# Designing a minibinder against a nuclease A inhibitor family protein

Our target is a nuclease A inhibitor family protein from Nostocaceae, possibly a single domain of it.

Target sequence: MAHQTNDSLVESLKQATEGIVYTSESDYPFEVIHWQTNGEPITAETIIKKAGTQKDIAVEVIDFSEFFNPEIPDPDWYGTQEKAEAARYKKLMEIFRHNLSNIQVYRLGEIEVDIYILGQSGNGDIIGLSTKSIET

Our starting binder, 67 residues long: SRRIRRIRIEASAADAEEYNRAARRVKELAERLERELGVRVKLIVRPAAEEGGVRTYTFDLYLVRRR

Modelled complex:
Amino acid sequence: MAHQTNDSLVESLKQATEGIVYTSESDYPFEVIHWQTNGEPITAETIIKKAGTQKDIAVEVIDFSEFFNPEIPDPDWYGTQEKAEAARYKKLMEIFRHNLSNIQVYRLGEIEVDIYILGQSGNGDIIGLSTKSIET
Amino acid sequence: SRRIRRIRIEASAADAEEYNRAARRVKELAERLERELGVRVKLIVRPAAEEGGVRTYTFDLYLVRRR
């Protein structure tokens, strides 16, 4: 395989996300996603079905790079811990870009937002992460 | 109230290639709108609707002022 098998990639994502959270008004861990869909595109229908949520829920698409950008434009107040977390997010982005194509972020709902960060592997499986954001 | 606040695009797609092409064109339109109008565009993707054996996908672009 060019880089990693799907199982190896899933394990890399588990290791890369261990102990970190996505911070909004609450902190939520990342969960690794692996959907075997035989090369079907990443559509709202697929995500809603796999997430097990209301089929009329709005699914917003945002760019992958925008998701990990901090809302604070100049984070010069970062200390050692914040810099370490930022480095882990950069590593995570590298894993995605190296191993997956068509990477996008999908946001389901409002206030309690389910977030899916998904791309397609070389054999067409959908692999990525999920987390949650509280946005009041 | 005469200003466009939402653009709805419907595309038929029989397979993944057709869907991905339609989705790419919608994203390109969203980016063009952001540049030319100085707005943010929220892209909402909707589940397929099926009528008479035809799957139709809906993409909603909401024009939102920056900030």

The target's site combines an exposed strand, Val59 to Val61, with a short helix bearing Ala44, Glu45 and Ile48. Loops bring in Pro41, Thr43 and Ala58, while Glu45, Glu60 and Asp63 supply negative charge. The binder pairs its second strand with the target's strand, and its helix reaches from the target's Pro41 to Asp63.

Every structure and effect here comes from computational prediction, and none has been confirmed by experiment. Each mutant is made from, and compared with, the best design so far. All changes are in the binder.

## The paired strand and its neighbors

We begin with p.Tyr19His, p.Leu43Tyr and p.Ala48Leu, a set computed to be strongly unfavorable. The binder's Tyr19 rests on the target's Pro41 and Thr43, its Leu43 pairs with Val61, and its Ala48 grazes Glu45. The mutant has no reliable placement, so we cannot tell which substitution does the harm.

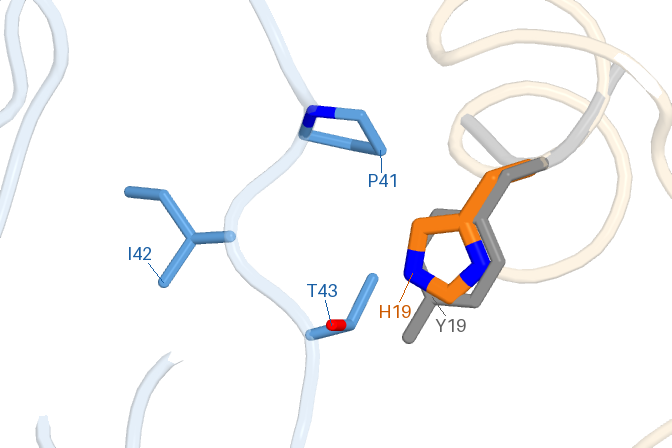
Here p.Tyr19His is overlaid on the earlier pose near target Pro41 and Thr43, with the old side chain gray, the new one orange and target residues blue. Here and below, any dashes link polar atoms that lie close in one sampled model; the text follows the consensus of the predictions, so the two can differ.

Next come p.Lys27Pro, p.Ile44Met and p.Arg55Thr, also computed to be strongly unfavorable. The binder loses salt bridges from Lys27 to the target's Asp63 and from Arg55 to its Glu45. It docks differently, with Pro27 against target Trp77 and Met44 brushing target Thr23. Proline may also distort the binder's helix.

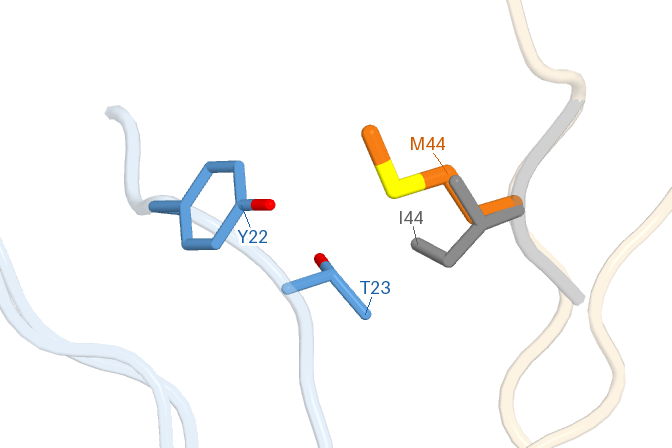
An overlay shows p.Ile44Met with target Tyr22 and Thr23.

For p.Arg40Trp, p.Arg46Ala and p.Tyr57Trp, the computed effect is very unfavorable. Of the original residues, only the binder's Tyr57 makes substantial contact, with the target's Thr43. No dependable pose emerges. A larger ring may fit badly there, or losing the arginines may reduce attraction to an acidic site.

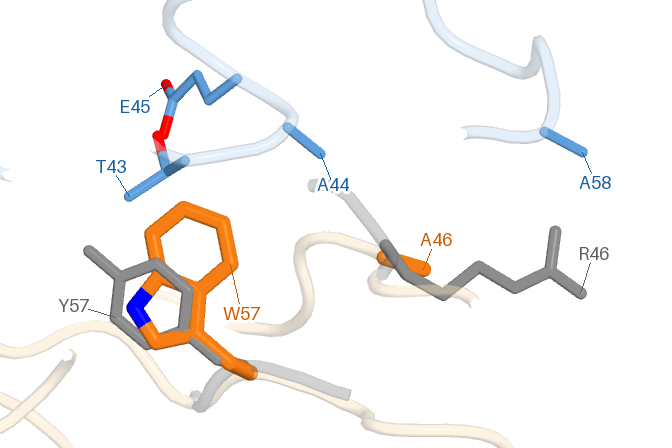
The changes p.Tyr57Trp and p.Arg46Ala are overlaid on the earlier pose near target Thr43, Ala44, Glu45 and Ala58.

Combining p.Lys42Tyr, p.Val45Trp and p.Arg55Lys is computed to be strongly unfavorable, and the placement is uncertain. The binder's Val45 sits among the target's Ala44, Val59 and Val61, where tryptophan is probably too bulky. Tyrosine at binder position 42 also removes a positive charge beside target Glu60.

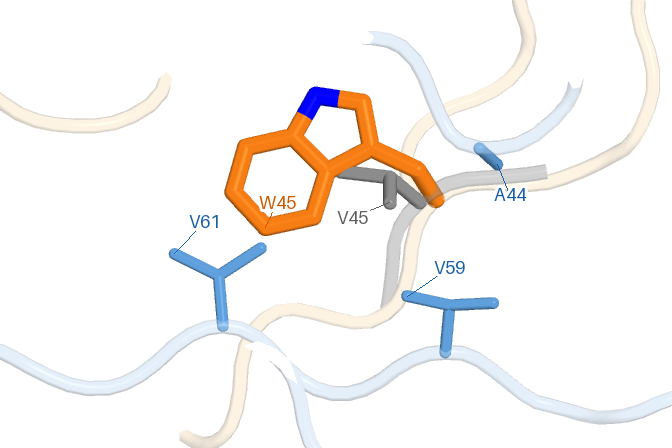
An overlay on the earlier pose shows p.Val45Trp among target Ala44, Val59 and Val61.

The mutant with p.Tyr19Phe, p.Lys27Leu and p.Leu43Trp is computed to be very unfavorable. Its contacts move to another patch: Phe19 meets the target's Pro73 and Pro75, while Leu27 and Trp43 meet its Trp77. Trading polar groups for hydrophobic surface may suit that patch better than the original site.

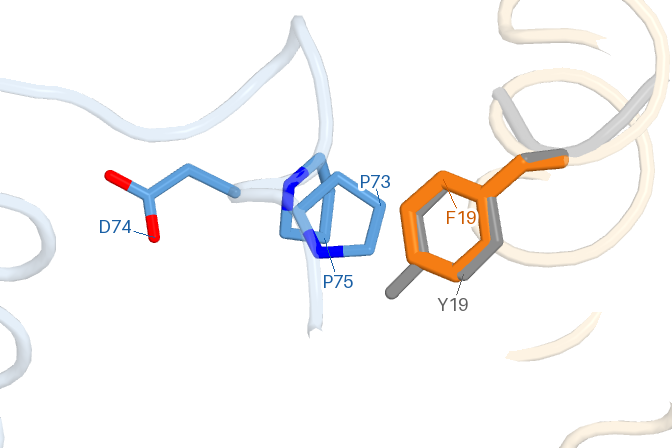
An overlay shows p.Tyr19Phe beside target Pro73, Asp74 and Pro75.

Now take p.Ile44Val, p.Pro47Val and p.Arg55Gln, which together are computed to be favorable. The binder's Val44 still touches the target's Ala58 and Glu60. Its Val47 keeps proline's contacts with target Ala44, Glu45 and Ile48 and adds Lys55, while Gln55 gives up the salt bridge to target Glu45. The binder's Asn20 also gains a hydrogen bond to the backbone of target Ile42, though binder Val45 loses some packing. Valine suits a strand better than proline, which may help, but no change is tested alone. This becomes the best design so far.

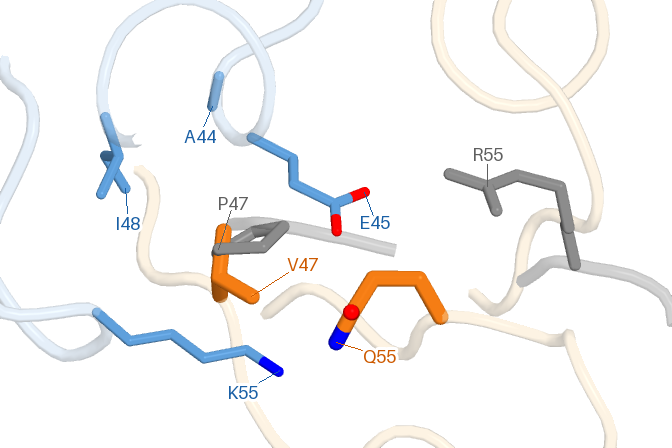
The changes p.Pro47Val and p.Arg55Gln appear with target Ala44, Glu45, Ile48 and Lys55.

## The Pro41 loop and the strand edge

On that new background, p.Ala16Leu, p.Asn20Asp and p.Glu31Thr are computed to be strongly unfavorable, leaving no trustworthy pose. Leucine adds bulk where the binder's Ala16 meets target Pro41, and aspartate lacks the donor group that Asn20 could offer the target's backbone. Removing the binder's Glu31 from beside target Asp63 should ease repulsion, but does not rescue the set.

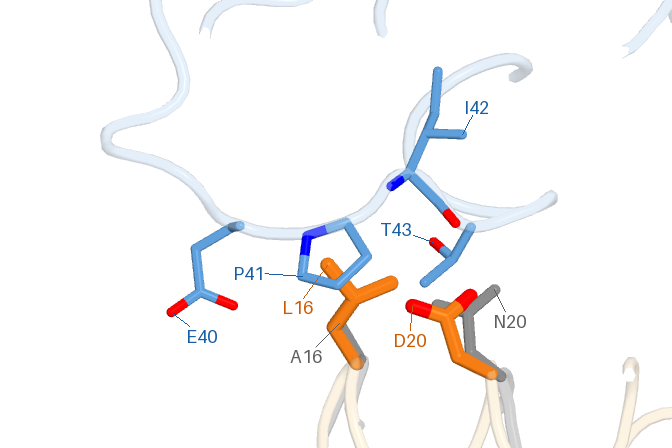
The changes p.Asn20Asp and p.Ala16Leu are overlaid on the earlier pose near target Glu40 to Thr43.

With p.Ala16Leu, p.Leu43Asp and p.Val45Met, the result is computed to be plainly unfavorable. The binder's backbone pairing with target Val59 and Val61 disappears. Leu16 now meets the target's Pro73, Met45 its Ile72 and Pro75, and Asp43 just reaches its Trp77. Aspartate is probably a poor partner for the hydrophobic Val61.

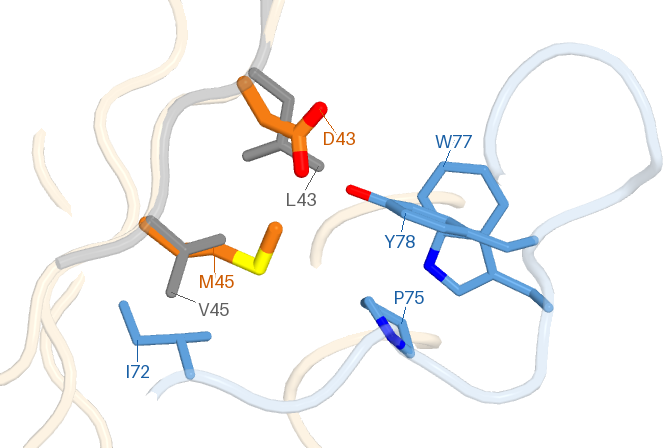
An overlay shows p.Val45Met and p.Leu43Asp with target Ile72, Pro75, Trp77 and Tyr78.

Changing the strand with p.Lys42Tyr, p.Leu43Asn and p.Val47Trp is computed to be very unfavorable. The binder relocates, leaving Tyr42 without a steady partner, Asn43 skimming target Trp77, and Trp47 only lightly touching the region around target Asn69. Losing the leucine against target Val61 and crowding the target's short helix are both plausible causes.

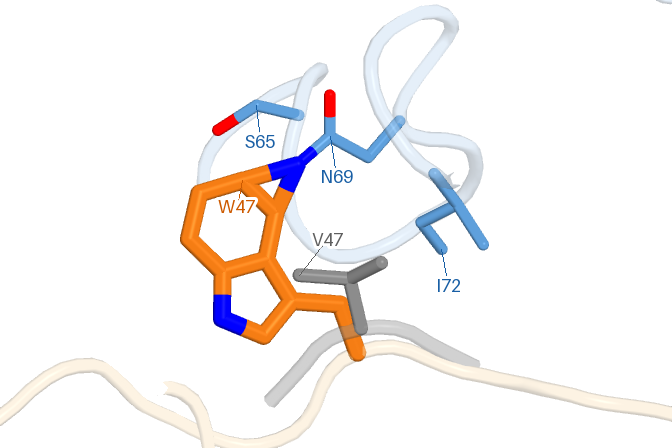
An overlay shows p.Val47Trp near target Ser65, Asn69 and Ile72.

The set p.Asn20Ala, p.Lys42Arg and p.Val47Leu is computed to be favorable. The binder's Ala20 exchanges a hydrogen bond for packing against target Pro41, which binder Glu17 now touches too. Arg42 forms a salt bridge with target Glu60, where lysine only made contact, and Leu47 lies against target Glu45 and Ile48. The charge pair and the close nonpolar fit may both contribute. We carry all three changes forward in the new best design so far.

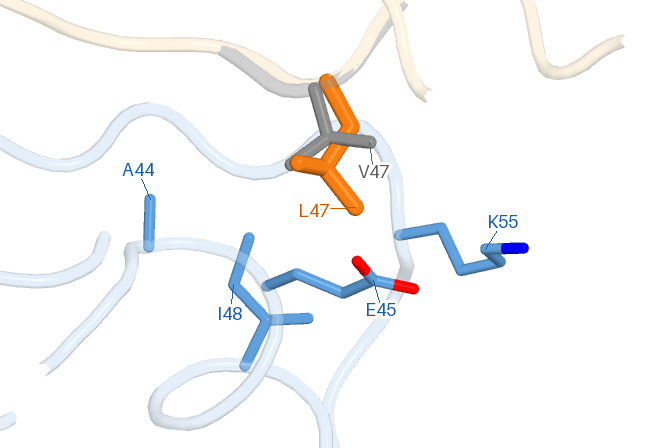
The change p.Val47Leu appears with target Ala44, Glu45, Ile48 and Lys55.

## Around Thr43 and Tyr106

Together, p.Ala16Pro, p.Ala23Glu and p.Val45Ile are computed to be about neutral. Where alanine had no steady contact, the binder's Glu23 touches target Thr43 and hydrogen-bonds to Tyr106 and the Ala44 backbone. Binder Ile45 keeps its strand pairing and adds target Val61. However, Pro16 leaves target Pro41, and binder Lys27 swaps its Asp63 salt bridge for a hydrogen bond to target Gln104. Gains and losses may cancel, and the best design so far stays.

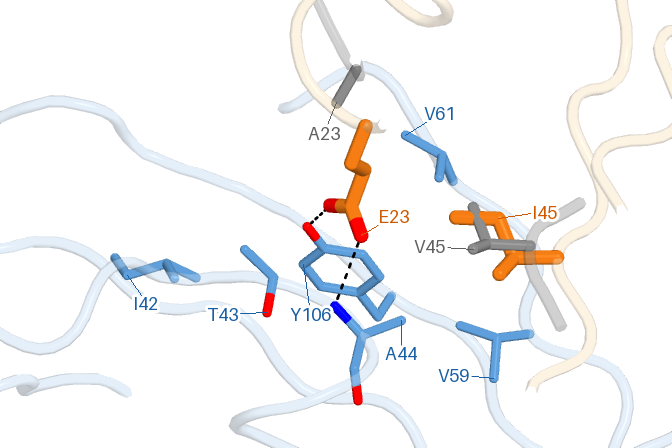
The changes p.Val45Ile and p.Ala23Glu appear with target Thr43, Ala44, Val59, Val61 and Tyr106.

A related mutant, p.Glu17Gln with p.Ala23Glu and p.Val45Ile, is likewise computed to be neutral and is not kept. The binder's Glu23 and Ile45 make the same new contacts, but Gln17 lets go of target Pro41. The Asp63 salt bridge goes again, as does a hydrogen bond from binder Tyr57 to target Glu45. New contacts need not mean a net gain.

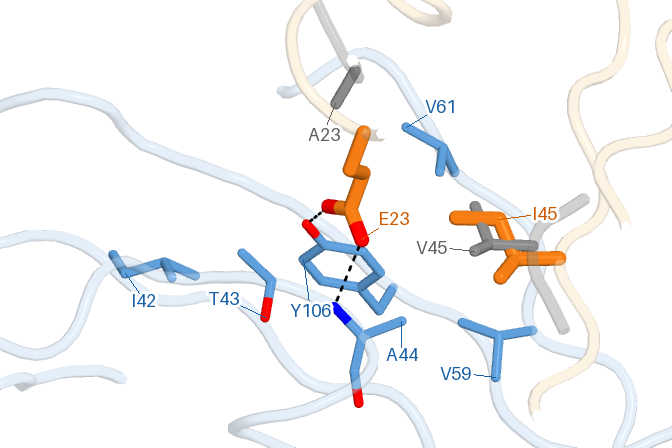
In this mutant, p.Val45Ile and p.Ala23Glu are drawn with target Thr43, Ala44, Val59, Val61 and Tyr106.

Joining p.Ala23Glu to p.Arg46Phe and p.Leu47Val is computed to be plainly unfavorable. The binder's Glu23 behaves as before, and the Asp63 salt bridge is again lost. Phe46 adds target Ile57 to its Ala58 contact, while Val47 gains a backbone hydrogen bond to target Asp56. These contacts do not readily explain the decline, though losing arginine's charge might matter.

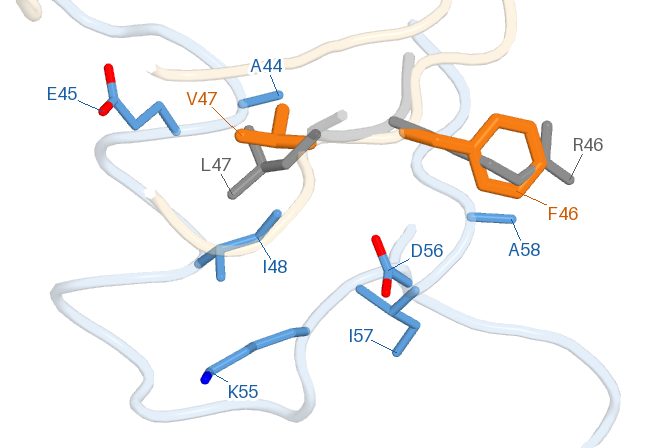
The changes p.Leu47Val and p.Arg46Phe appear with target Glu45, Ile48, Asp56, Ile57 and Ala58.

## The binder's helix and its strands

With p.Ala16Lys, p.Ala20Asp and p.Lys27Arg, the computed outcome is strongly unfavorable and the pose unresolved. Both binder alanines lie against the target's Pro41, and larger, charged side chains probably suit that ring poorly. We cannot tell whether Arg27 would preserve lysine's salt bridge to target Asp63.

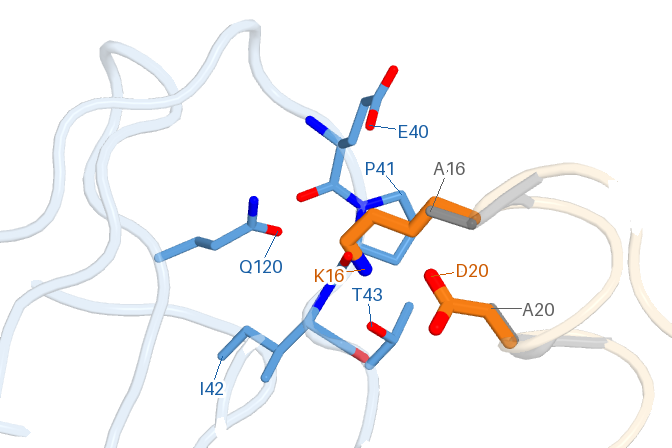
The changes p.Ala16Lys and p.Ala20Asp are overlaid on the earlier pose near target Glu40 to Thr43.

Next, p.Ala16Val, p.Ala20Met and p.Tyr57Phe are computed to be very unfavorable. The binder shifts, and none of the new side chains finds a steady contact. Packing at target Pro41 is lost, suggesting that being nonpolar is not enough there. Phenylalanine also lacks the hydroxyl that binder Tyr57 offers target Glu45.

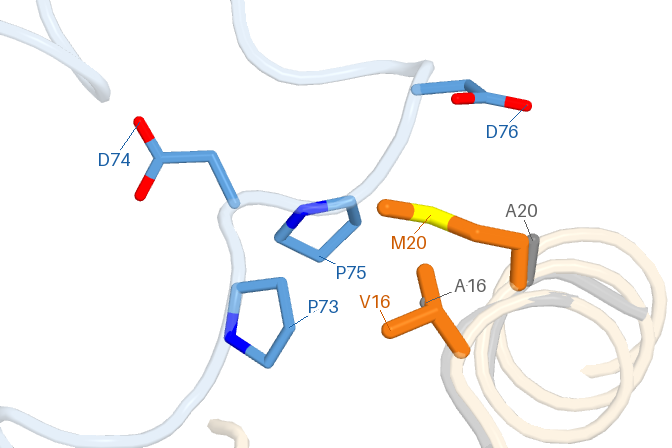
An overlay shows p.Ala16Val and p.Ala20Met with target Pro73 to Asp76.

The combination p.Arg42Lys, p.Val45Ile and p.Glu50Trp is computed to be strongly unfavorable. In a different pose, the binder's Lys42 bridges to target Asp27 instead of Glu60, and Ile45 meets target Ile72 and Pro75. Trp50 removes a negative charge near target Glu45 but finds no partner. Earlier mutants held the site with Lys42 or Ile45, so the tryptophan or the combination may be responsible.

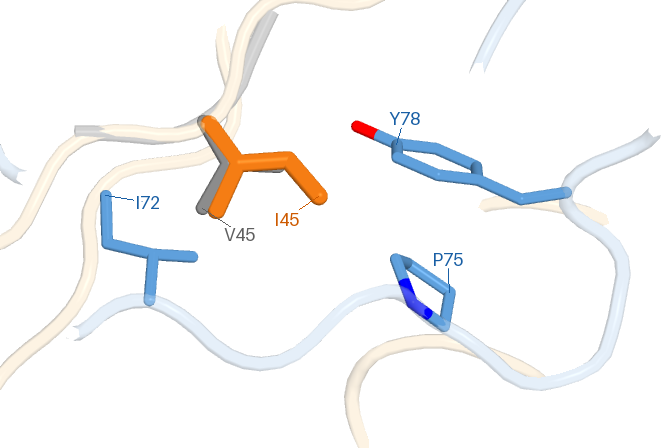
An overlay shows p.Val45Ile with target Ile72, Pro75 and Tyr78.

For p.Val45Ile, p.Leu47Val and p.Asp60Asn, the effect is computed to be very unfavorable. The binder's Ile45 moves to target Ile72 and Pro75, and its Val47 to target Asn69 and Ile72. Each has been accommodated at the original site before, and binder position 60 makes no steady contact in either form, so the contacts leave this move unexplained.

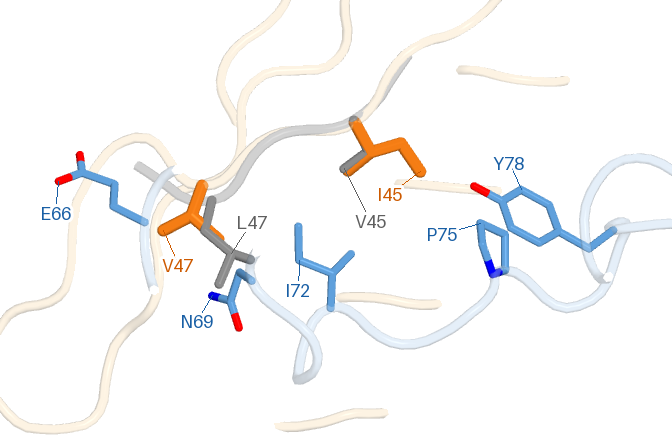
An overlay shows p.Val45Ile and p.Leu47Val with target Asn69, Ile72, Pro75 and Tyr78.

The mutant carrying p.Ala16Arg, p.Glu17Tyr and p.Tyr57Ser is computed to be strongly unfavorable. Here the binder stays put: Arg16 and Tyr17 both touch target Pro41, and Arg46 gains a salt bridge to target Glu110. But Ser57 loses tyrosine's packing and hydrogen bond with target Glu45. That gap, or strain from the added bulk, may outweigh the gains.

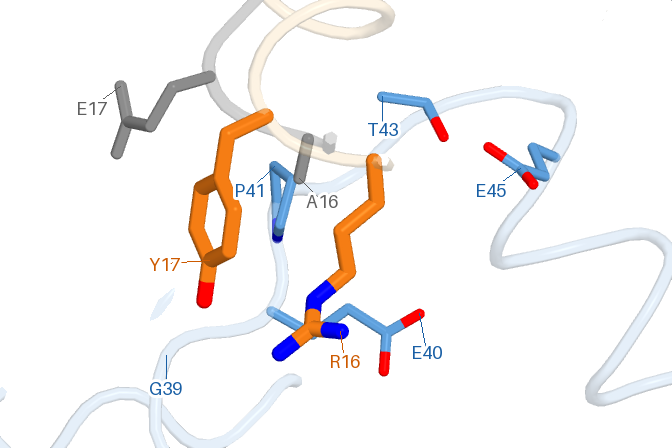
The changes p.Ala16Arg and p.Glu17Tyr appear with target Glu40, Pro41, Thr43 and Glu45.

Then p.Glu31Asp, p.Leu43Ile and p.Leu47Asp are computed to be very unfavorable. The binder docks elsewhere, with Asp31 out of contact, Ile43 on target Trp77 and Asp47 near the like charge of target Glu66. At the original site, aspartate would face the target's acidic Glu45 and hydrophobic Ile48, a likely mismatch with both.

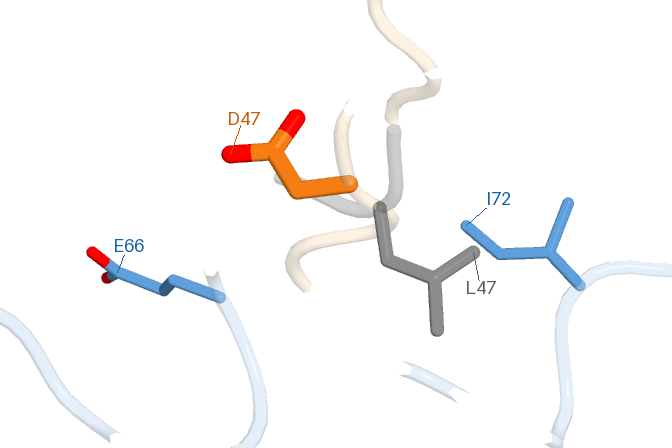
An overlay shows p.Leu47Asp with target Glu66 and Ile72.

## What this target wants

The best design overall carries p.Asn20Ala, p.Lys42Arg, p.Ile44Val, p.Pro47Leu and p.Arg55Gln. It is computed to be much more favorable than the start, with a confidently predicted interface.

Its sequence: SRRIRRIRIEASAADAEEYARAARRVKELAERLERELGVRVRLVVRLAAEEGGVQTYTFDLYLVRRR

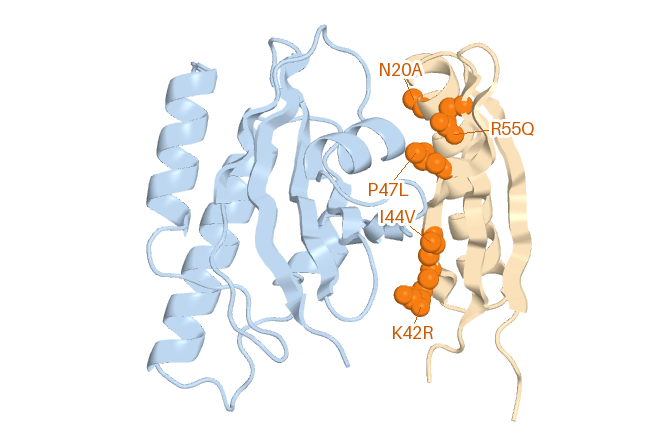
The whole final complex shows the target in pale blue, the binder in pale orange, and side chains that differ from the start as orange spheres.

Because the changes come in groups, preferences at single positions are inferences. The predictions favor a binder strand whose Leu43 and Val45 pair with the target's Val61 and Val59. Along it, they favor moderate aliphatic side chains: leucine at 43, valine at 44 and 45, and leucine or valine at 47 against the target's Glu45 and Ile48.

On the binder's helix, they favor alanines at 16 and 20 against target Pro41, and Tyr19 over target Thr43 and Ala44. The target's acidic residues are met by binder Arg42 at Glu60, Lys27 at Asp63 and Tyr57 at Glu45, although not every salt bridge is essential.

The predictions argue against bulky or charged residues facing target Pro41, aromatic or acidic replacements at binder positions 43 and 47, tryptophan at 45, and replacing the binder's Tyr57. They also favor staying on this site, since every mutant that drifts toward the target's Ile72 to Trp77 patch is computed to be unfavorable.